# Side-chain edits in a minibinder against a HEPN domain-containing protein

The target is a HEPN domain-containing protein from the Terrabacteria group, or possibly one domain of it. Its site is a largely helical surface where nonpolar side chains lie beside several aspartates.

Target sequence: MATKSGRTTPCNAIMRSGRQRKAMQFYAAASDITDLATDPGDICDAYVTLLVHAGIAAADVLCCASLGEHAQGDNHVEAVALLGKFDADRAKDLRVLLQVKTKAAYSHQRVSVSERVKVRRACDRLIEAIEELVG

Starting binder, 67 residues: SMAIRSVEDAVEITKAQIPRLRREIAAVRARGDDGPDSPVHNDLLDKLSKSIKLVPVLKRAVQDLKN

The two are predicted to dock like this:
Amino acid sequence: MATKSGRTTPCNAIMRSGRQRKAMQFYAAASDITDLATDPGDICDAYVTLLVHAGIAAADVLCCASLGEHAQGDNHVEAVALLGKFDADRAKDLRVLLQVKTKAAYSHQRVSVSERVKVRRACDRLIEAIEELVG
Amino acid sequence: SMAIRSVEDAVEITKAQIPRLRREIAAVRARGDDGPDSPVHNDLLDKLSKSIKLVPVLKRAVQDLKN
């Protein structure tokens, strides 16, 4: 199904708030897990997963706030393109997360320390962007 | 999916830490290193409290990933 350029979902304030809550919940869980990890390797996949999904949800919030729509949930190429219409830097951050999402989906493949740092930084910037919307 | 499984694994790891921390605390107390300013005892209590609080947070994250 080639929906990369075609489909978005209109969003209202209720849908935006729900997506923002999800972003913040994933982000908080990622932070909490690192506070308690005895061995970072034990929780590395979960940490990366939580950050990637926090960032994807945050990107949807940004698109909803700026455009009144966001990409459909499985159309990541469209999500990057849509965000890029008004925020190229955050679209670059989203692309970093999506590249790592594919790697983290494979069983037992490890995300490198460098990739983990890049994921954290990209996610941090997306979260900061949605927190500024309220402000 | 692999994403959901990874966070489910984190739930089980965190849950398994709780009885381990309780045993470590019991051992610290048995050797008398549990005074009010004991850094080892206080650190273990902090980790136990945080682990207990983290389990429901991670379980909620699993549910959110499923939706």

Initially, the binder's first helix meets target Asp42, Asp45, Ala46, Thr49 and Leu50, while its second covers target Phe26, Ala29, Asp32, Ile33, Leu36 and His53. Every structure, gain, loss and neutral effect described here is a computational estimate, not a measurement. Each step edits the parent sequence, meaning the best binder so far.

## Methionine in place of His41

Binder His41, in the second helix, has no stable contact with the target. Once methionine is introduced, the binder is predicted to be neither tighter nor weaker. Met41 also stays clear of the target, which probably explains the tolerance. The edit is not kept.

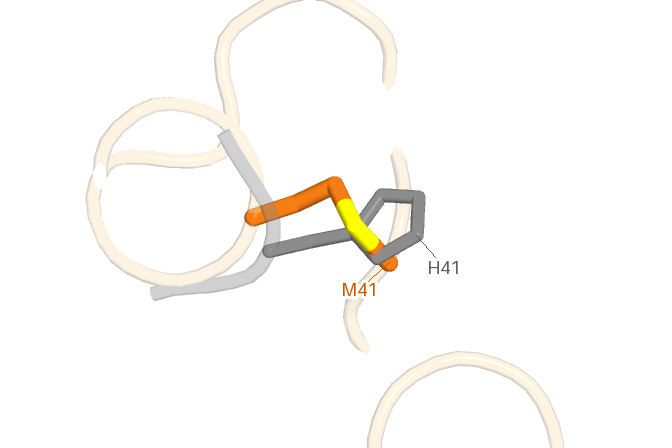
Methionine (orange) in place of binder His41 (gray), with no target residue (blue in other close-ups) near enough to draw. These views use one predicted model apiece and draw its polar contacts as dashes; the text counts only contacts that most of the models share.

## Phenylalanine in place of Leu54 and Leu65

In the second helix, binder Leu54 rests on target Asp32, Ile33 and Leu36, and binder Leu65 on target Phe26 and His53. With both phenylalanines, the modelled association seems to deteriorate sharply. No reliable complex emerges. The rings may be too bulky, but either edit could be responsible, and both are dropped.

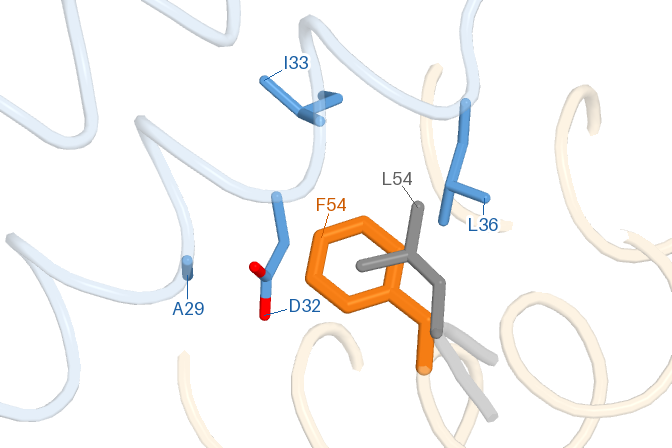
Phenylalanine in place of binder Leu54, with target Ala29, Asp32, Ile33 and Leu36.

## Leucine in place of Lys50

Binder Lys50, in the second helix, lies against target Leu36. The prediction for leucine is impaired binding, so lysine stays. The variant's placement is uncertain, and contacts cannot explain the loss.

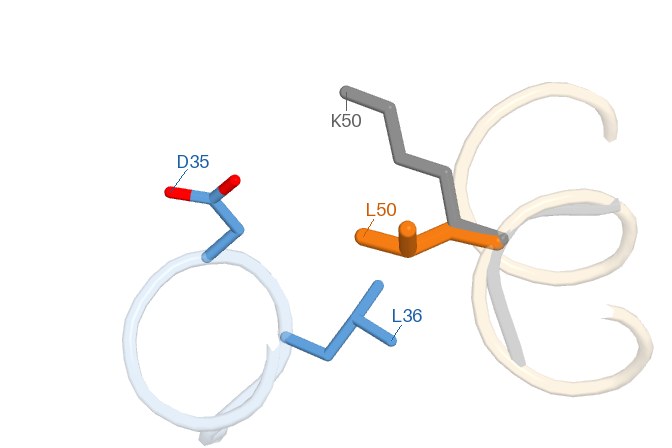
Leucine in place of binder Lys50, overlaid on the parent's pose, with target Asp35 and Leu36.

## Proline in place of Ile13, phenylalanine in place of Leu54

Binder Ile13, in the first helix, touches target Asp42, while binder Leu54 covers the patch around target Ile33. The paired change hurts predicted binding and is discarded. No dependable arrangement is found. Proline may disrupt the helix and phenylalanine may crowd the patch, but their effects are not separated.

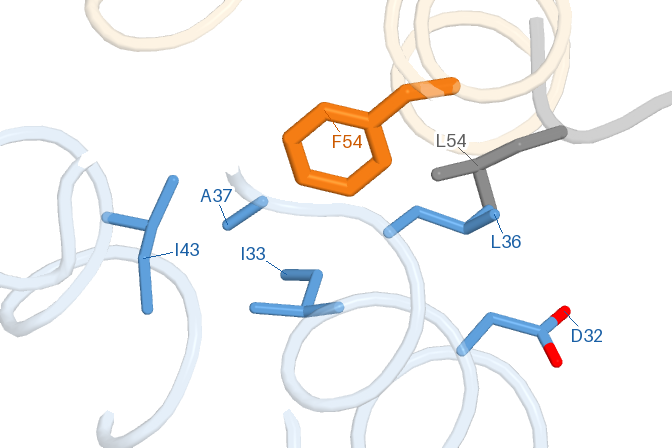
Phenylalanine in place of binder Leu54, with target Asp32, Ile33, Leu36, Ala37 and Ile43.

## Tryptophan in place of Ala61

Binder Ala61, in the second helix, sits against target Phe26. Compared with the parent sequence, the tryptophan variant is expected to bind more weakly. Its position is unresolved, perhaps because a large indole cannot fit where a methyl group does. Alanine remains.

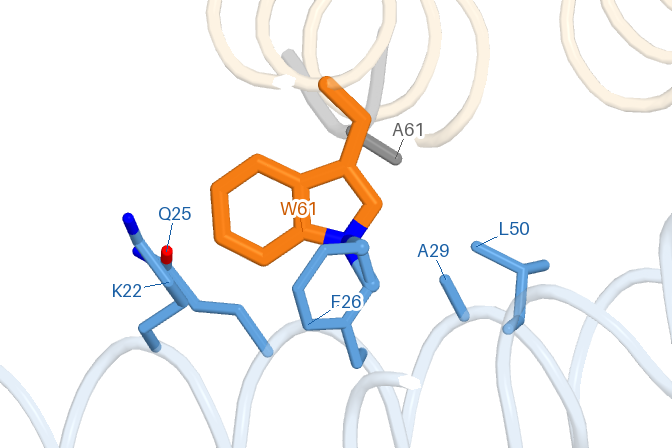
Tryptophan in place of binder Ala61, with target Lys22, Gln25, Phe26, Ala29 and Leu50.

## Threonine in place of Ser51

Binder Ser51, in the second helix, only grazes target Leu36. With threonine, computed binding holds steady. The contact remains marginal, suggesting that the extra methyl group buries little surface. Serine is retained.

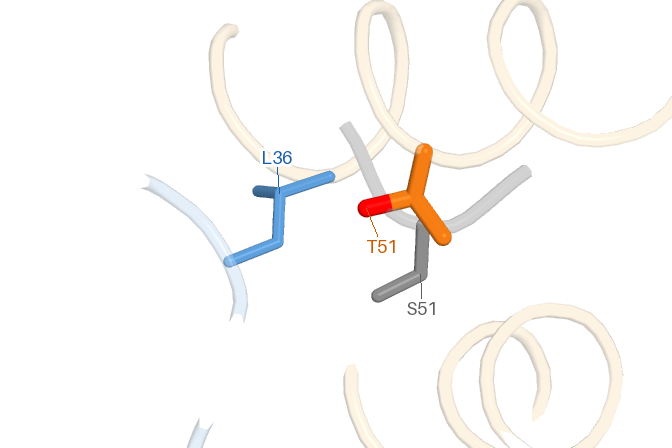
Threonine in place of binder Ser51, with target Leu36.

## Glutamate in place of Met2, arginine in place of Asn42

Binder Met2, in the first helix, brushes target Ala104, Ala105 and Ser107; binder Asn42, in the second, has no lasting target contact. Once both edits are introduced, the binder becomes weaker in the model. Glu2 brushes only the alanines, and Arg42 gains no partner. These faint contacts do not explain the decline, and neither edit is kept.

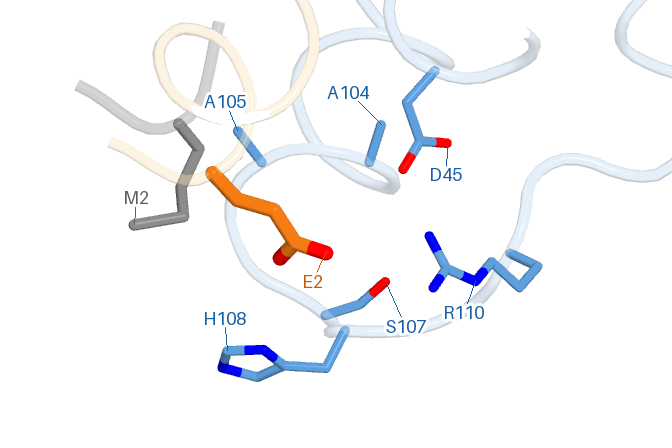
Glutamate in place of binder Met2, with target residues including Asp45, Ala104, Ala105 and Ser107.

## Isoleucine in place of Val11

Binder Val11, in the first helix, makes no persistent target contact. With isoleucine, the predicted association seems to improve greatly. Ile11 also lies outside the interface, yet binder Ala10 and Ile13 now meet target Ile43, and binder Lys47 reaches target Thr38. Target Thr49 loses its hydrogen bond with binder Ser6 and its contact with binder Val7. The larger side chain may adjust the binder's internal packing and thus how its helices meet the target. Ile11 enters the parent sequence.

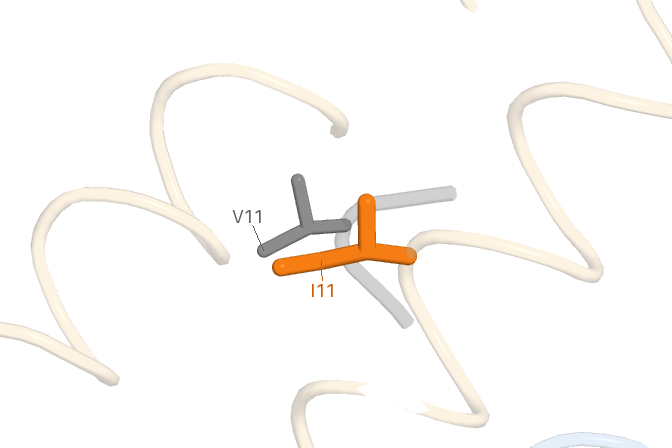
Isoleucine in place of binder Val11, with no target residue near enough to draw.

## Histidine in place of Leu65

Binder Leu65 leans on target Phe26 and His53. The model indicates severely impaired binding for histidine, and leucine stays. No credible complex results, plausibly because a flat, polar ring replaces aliphatic packing poorly.

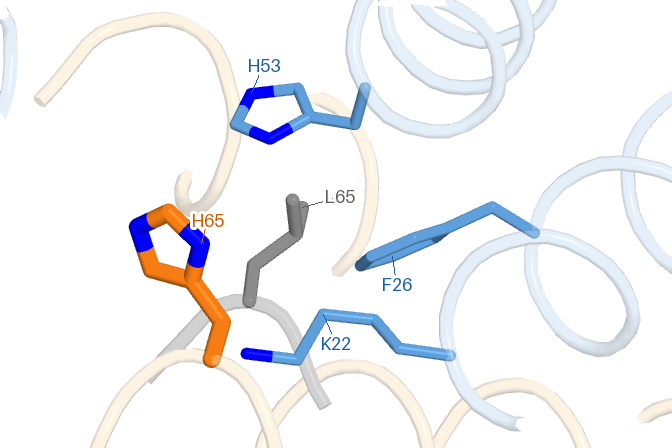
Histidine in place of binder Leu65, with target Lys22, Phe26 and His53.

## Glutamate in place of Gln17

Binder Gln17, in the first helix, hydrogen-bonds to target Thr38. The glutamate edit helps predicted binding and is carried forward. Glu17 lacks that bond and sits near the similarly charged target Asp42. Both features would normally be unfavorable, so the contacts do not explain the gain.

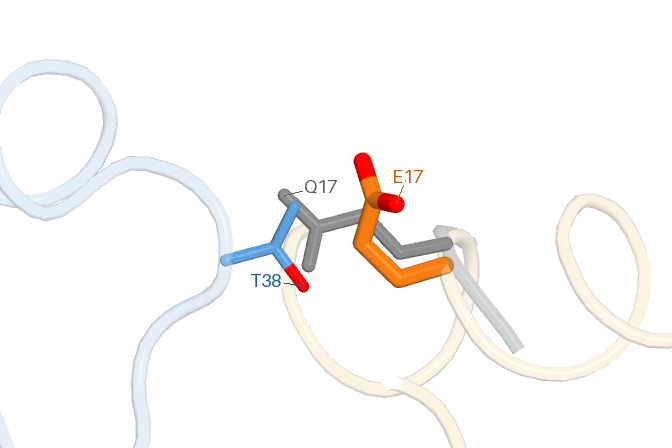
Glutamate in place of binder Gln17, with target Thr38.

## Lysine in place of Ser6, glycine in place of Asp64

Binder Ser6, in the first helix, touches target Asp45. Binder Asp64, in the second, touches target Phe26 and has a backbone hydrogen bond with target Lys22. Against the parent sequence, the variant is predicted to bind more tightly, and both edits are adopted.

Lys6 still meets Asp45, and Gly64 keeps the backbone bond but leaves Phe26. Binder Arg60 gains a backbone hydrogen bond with target Gln25, while binder Val7 leaves target Ala46. Adding a positive charge and removing a negative one may suit this acidic site, though neither edit can be credited alone.

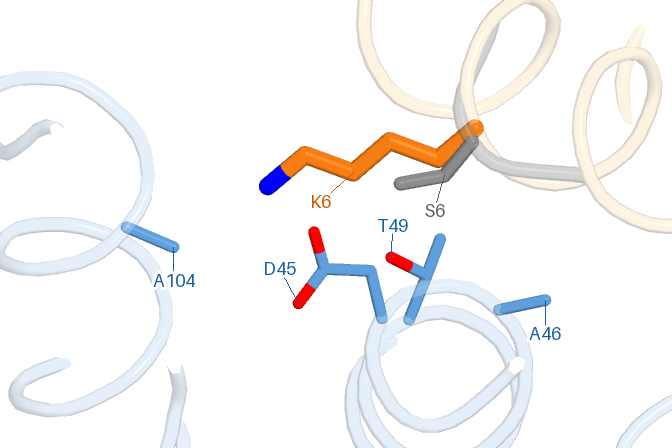
Lysine in place of binder Ser6, with target Asp45, Ala46, Thr49 and Ala104.

## Tyrosine in place of Lys6, asparagine in place of Leu54

Binder Lys6 contacts target Asp45, and binder Leu54 now spans target Asp32, Ile33, Leu36 and Ala37. With these edits, computed binding weakens greatly, and both are rejected. The complex cannot be placed reliably. Asparagine probably covers the nonpolar patch poorly, although tyrosine may contribute to the loss.

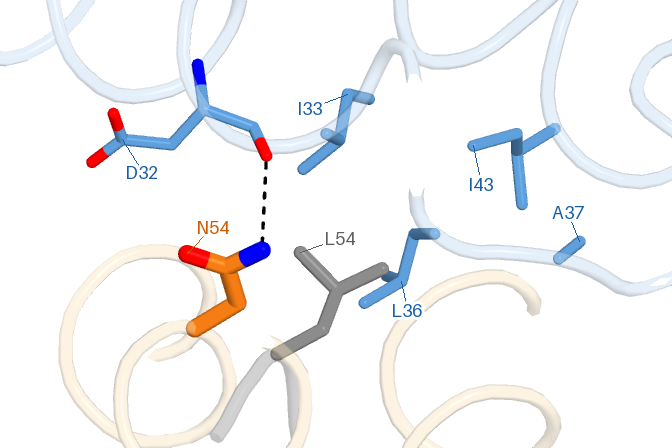
Asparagine in place of binder Leu54, with target Asp32, Ile33, Leu36, Ala37 and Ile43.

## Phenylalanine in place of Val7

Binder Val7, in the first helix, rests on target Leu50. Once phenylalanine is introduced, the binder is predicted to become much weaker. The ring reaches target Ala46 as well as Leu50, but binder Met2, Ala3 and Leu54 lose target Ala105, His53 and Asp32, respectively. Its bulk may push other parts of the interface apart. Valine stays.

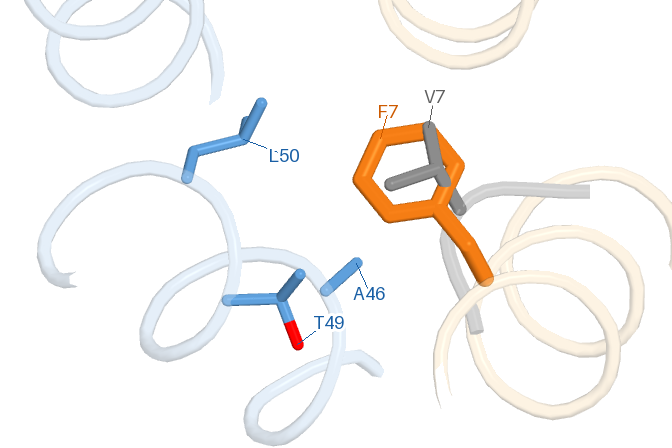
Phenylalanine in place of binder Val7, with target Ala46, Thr49 and Leu50.

## Tyrosine in place of Leu58

Binder Leu58, in the second helix, contacts target Ile33. With tyrosine, the modelled association seems to deteriorate markedly. Tyr58 keeps that contact, and binder Lys53 and Ala61 gain target Leu36 and Leu50, respectively. However, binder Ile13 leaves target Ile43 and binder Leu54 leaves target Asp32, suggesting that the ring forces a poorer fit. The edit is dropped.

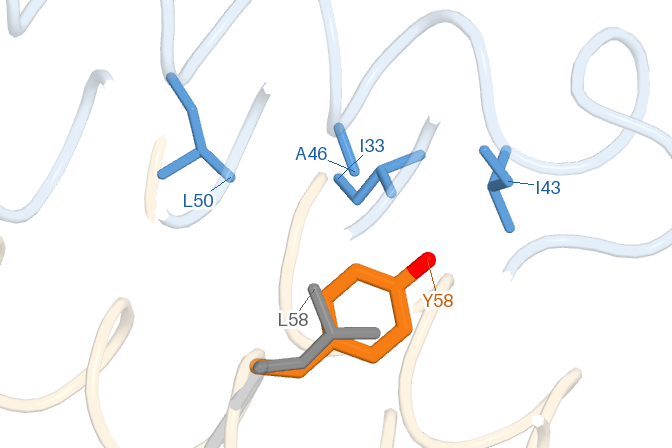
Tyrosine in place of binder Leu58, with target Ile33, Ile43, Ala46 and Leu50.

## Asparagine in place of Val57, methionine in place of Leu58

Binder Val57 lies on target Ala29 and Asp32, and binder Leu58 on target Ile33. The prediction for this pair is strongly impaired binding. Asn57 keeps Ala29 and hydrogen-bonds to Asp32, but Met58 has no steady partner, and binder Leu54 loses target Leu36 and Ala37. The new bond apparently cannot offset the lost nonpolar packing. Neither edit is retained.

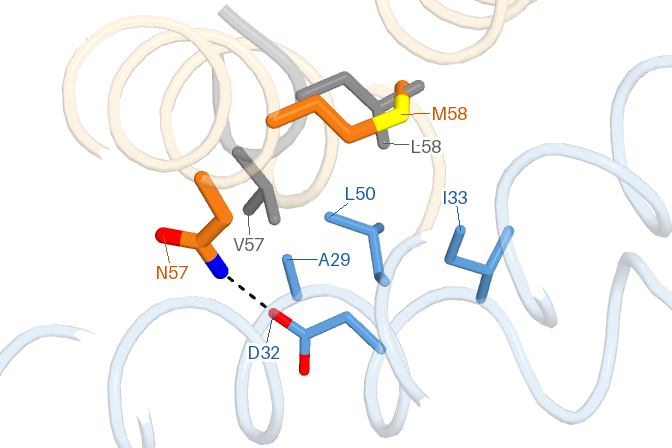
Asparagine and methionine in place of binder Val57 and Leu58, with target Ala29, Asp32, Ile33 and Leu50.

## Glycine in place of Ala10

Binder Ala10, in the first helix, touches target Ile43. The glycine edit is neutral for predicted binding and is not adopted. Gly10 only skims target Ile43 and Ala46, while binder Val7 and Ile13 regain target Thr49 and Asp42, respectively, perhaps compensating for the missing methyl group.

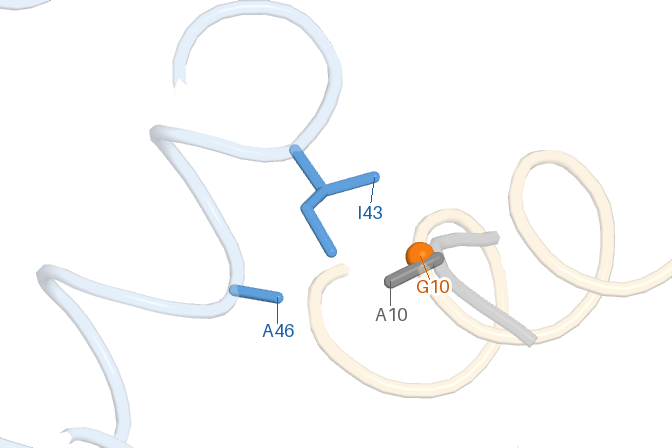
Glycine in place of binder Ala10, with target Ile43 and Ala46.

## Histidine in place of Lys6

Binder Lys6 lies against target Asp45. The histidine variant and the parent sequence are expected to bind about equally. His6 keeps this contact and hydrogen-bonds to the backbone of target Ala104, so a full positive charge may be unnecessary here. Lysine remains.

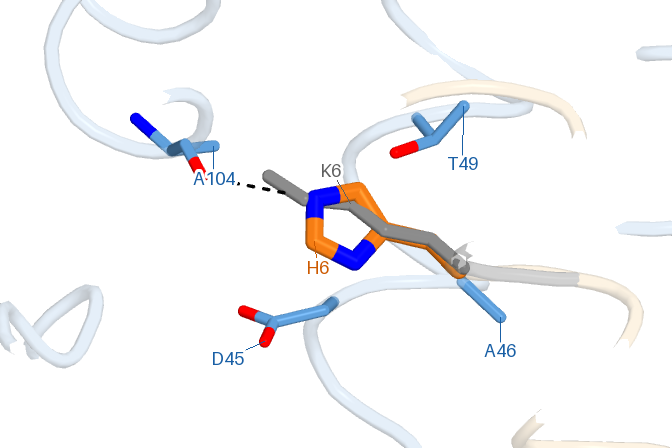
Histidine in place of binder Lys6, with target Asp45, Ala46, Thr49 and Ala104.

## Glutamate in place of Leu54, threonine in place of Val57

Binder Leu54 and Val57 together cover target Ala29, Asp32, Ile33, Leu36 and Ala37. With both edits, predicted binding weakens substantially. Thr57 adds a hydrogen bond to Asp32, but Glu54 holds only Asp32 and Ile33, and binder Lys47 and Lys50 lose target Thr38 and Leu36. A carboxylate between an aspartate and nonpolar groups is probably costly, although this step does not isolate it. Both edits are discarded.

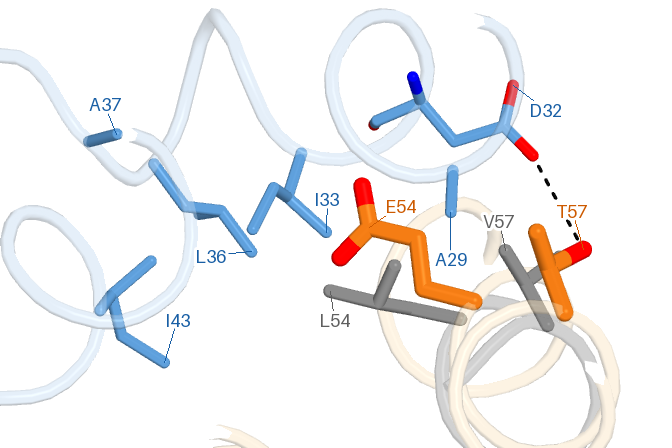
Glutamate and threonine in place of binder Leu54 and Val57, with target residues including Ala29, Asp32, Ile33 and Leu36.

## Glutamine in place of Ile13, methionine in place of Lys50

Binder Ile13 meets target Ile43, and binder Lys50 meets target Leu36. Once both edits are introduced, the binder is computed to be weaker, and the parent sequence stands. Both contacts persist, so the cost may lie in greater polarity at position 13, lost positive charge at position 50, or both.

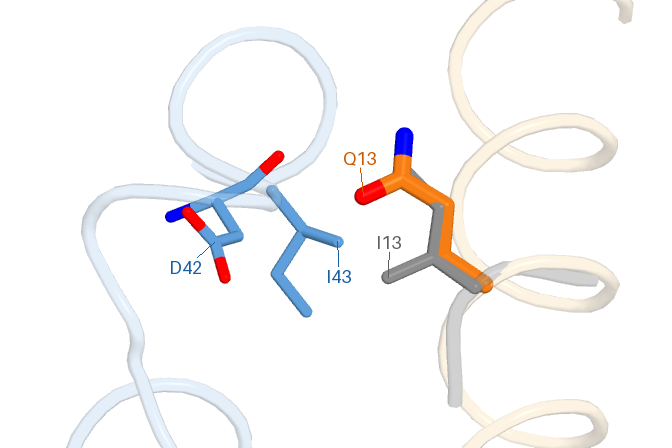
Glutamine in place of binder Ile13, with target Asp42 and Ile43.

## The resulting design and the target's preferences

The best design carries Lys6, Ile11, Glu17 and Gly64. It is predicted to bind far better than the starting binder, with a confidently modelled interface.

Final sequence: SMAIRKVEDAIEITKAEIPRLRREIAAVRARGDDGPDSPVHNDLLDKLSKSIKLVPVLKRAVQGLKN

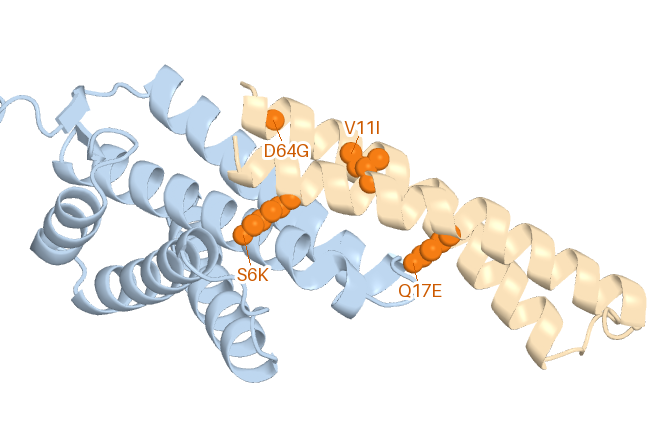
The final complex, with the target pale blue, the binder pale orange and side chains that differ from the start as orange spheres.

The predictions favor an aliphatic face on the binder's second helix: Leu54, Val57 and Leu58 over the target surface from Ala29 to Ala37, a small residue at position 61, and Leu65 against target Phe26 and His53. Lysine is preferred at binder position 50, beside target Leu36, and backbone hydrogen bonds with target Lys22 and Gln25 accompany the helix's end.

On the first helix, they favor compact Val7 against target Leu50, Ile13 against target Ile43, and lysine or histidine at position 6 beside target Asp45. Binder Ile11 and Glu17 are also favored, although their own contacts do not show why. The predictions disfavor aromatic bulk at binder positions 7, 58 and 61, histidine at 65, and every tested combination that replaces Leu54 or Val57, even those that add a hydrogen bond.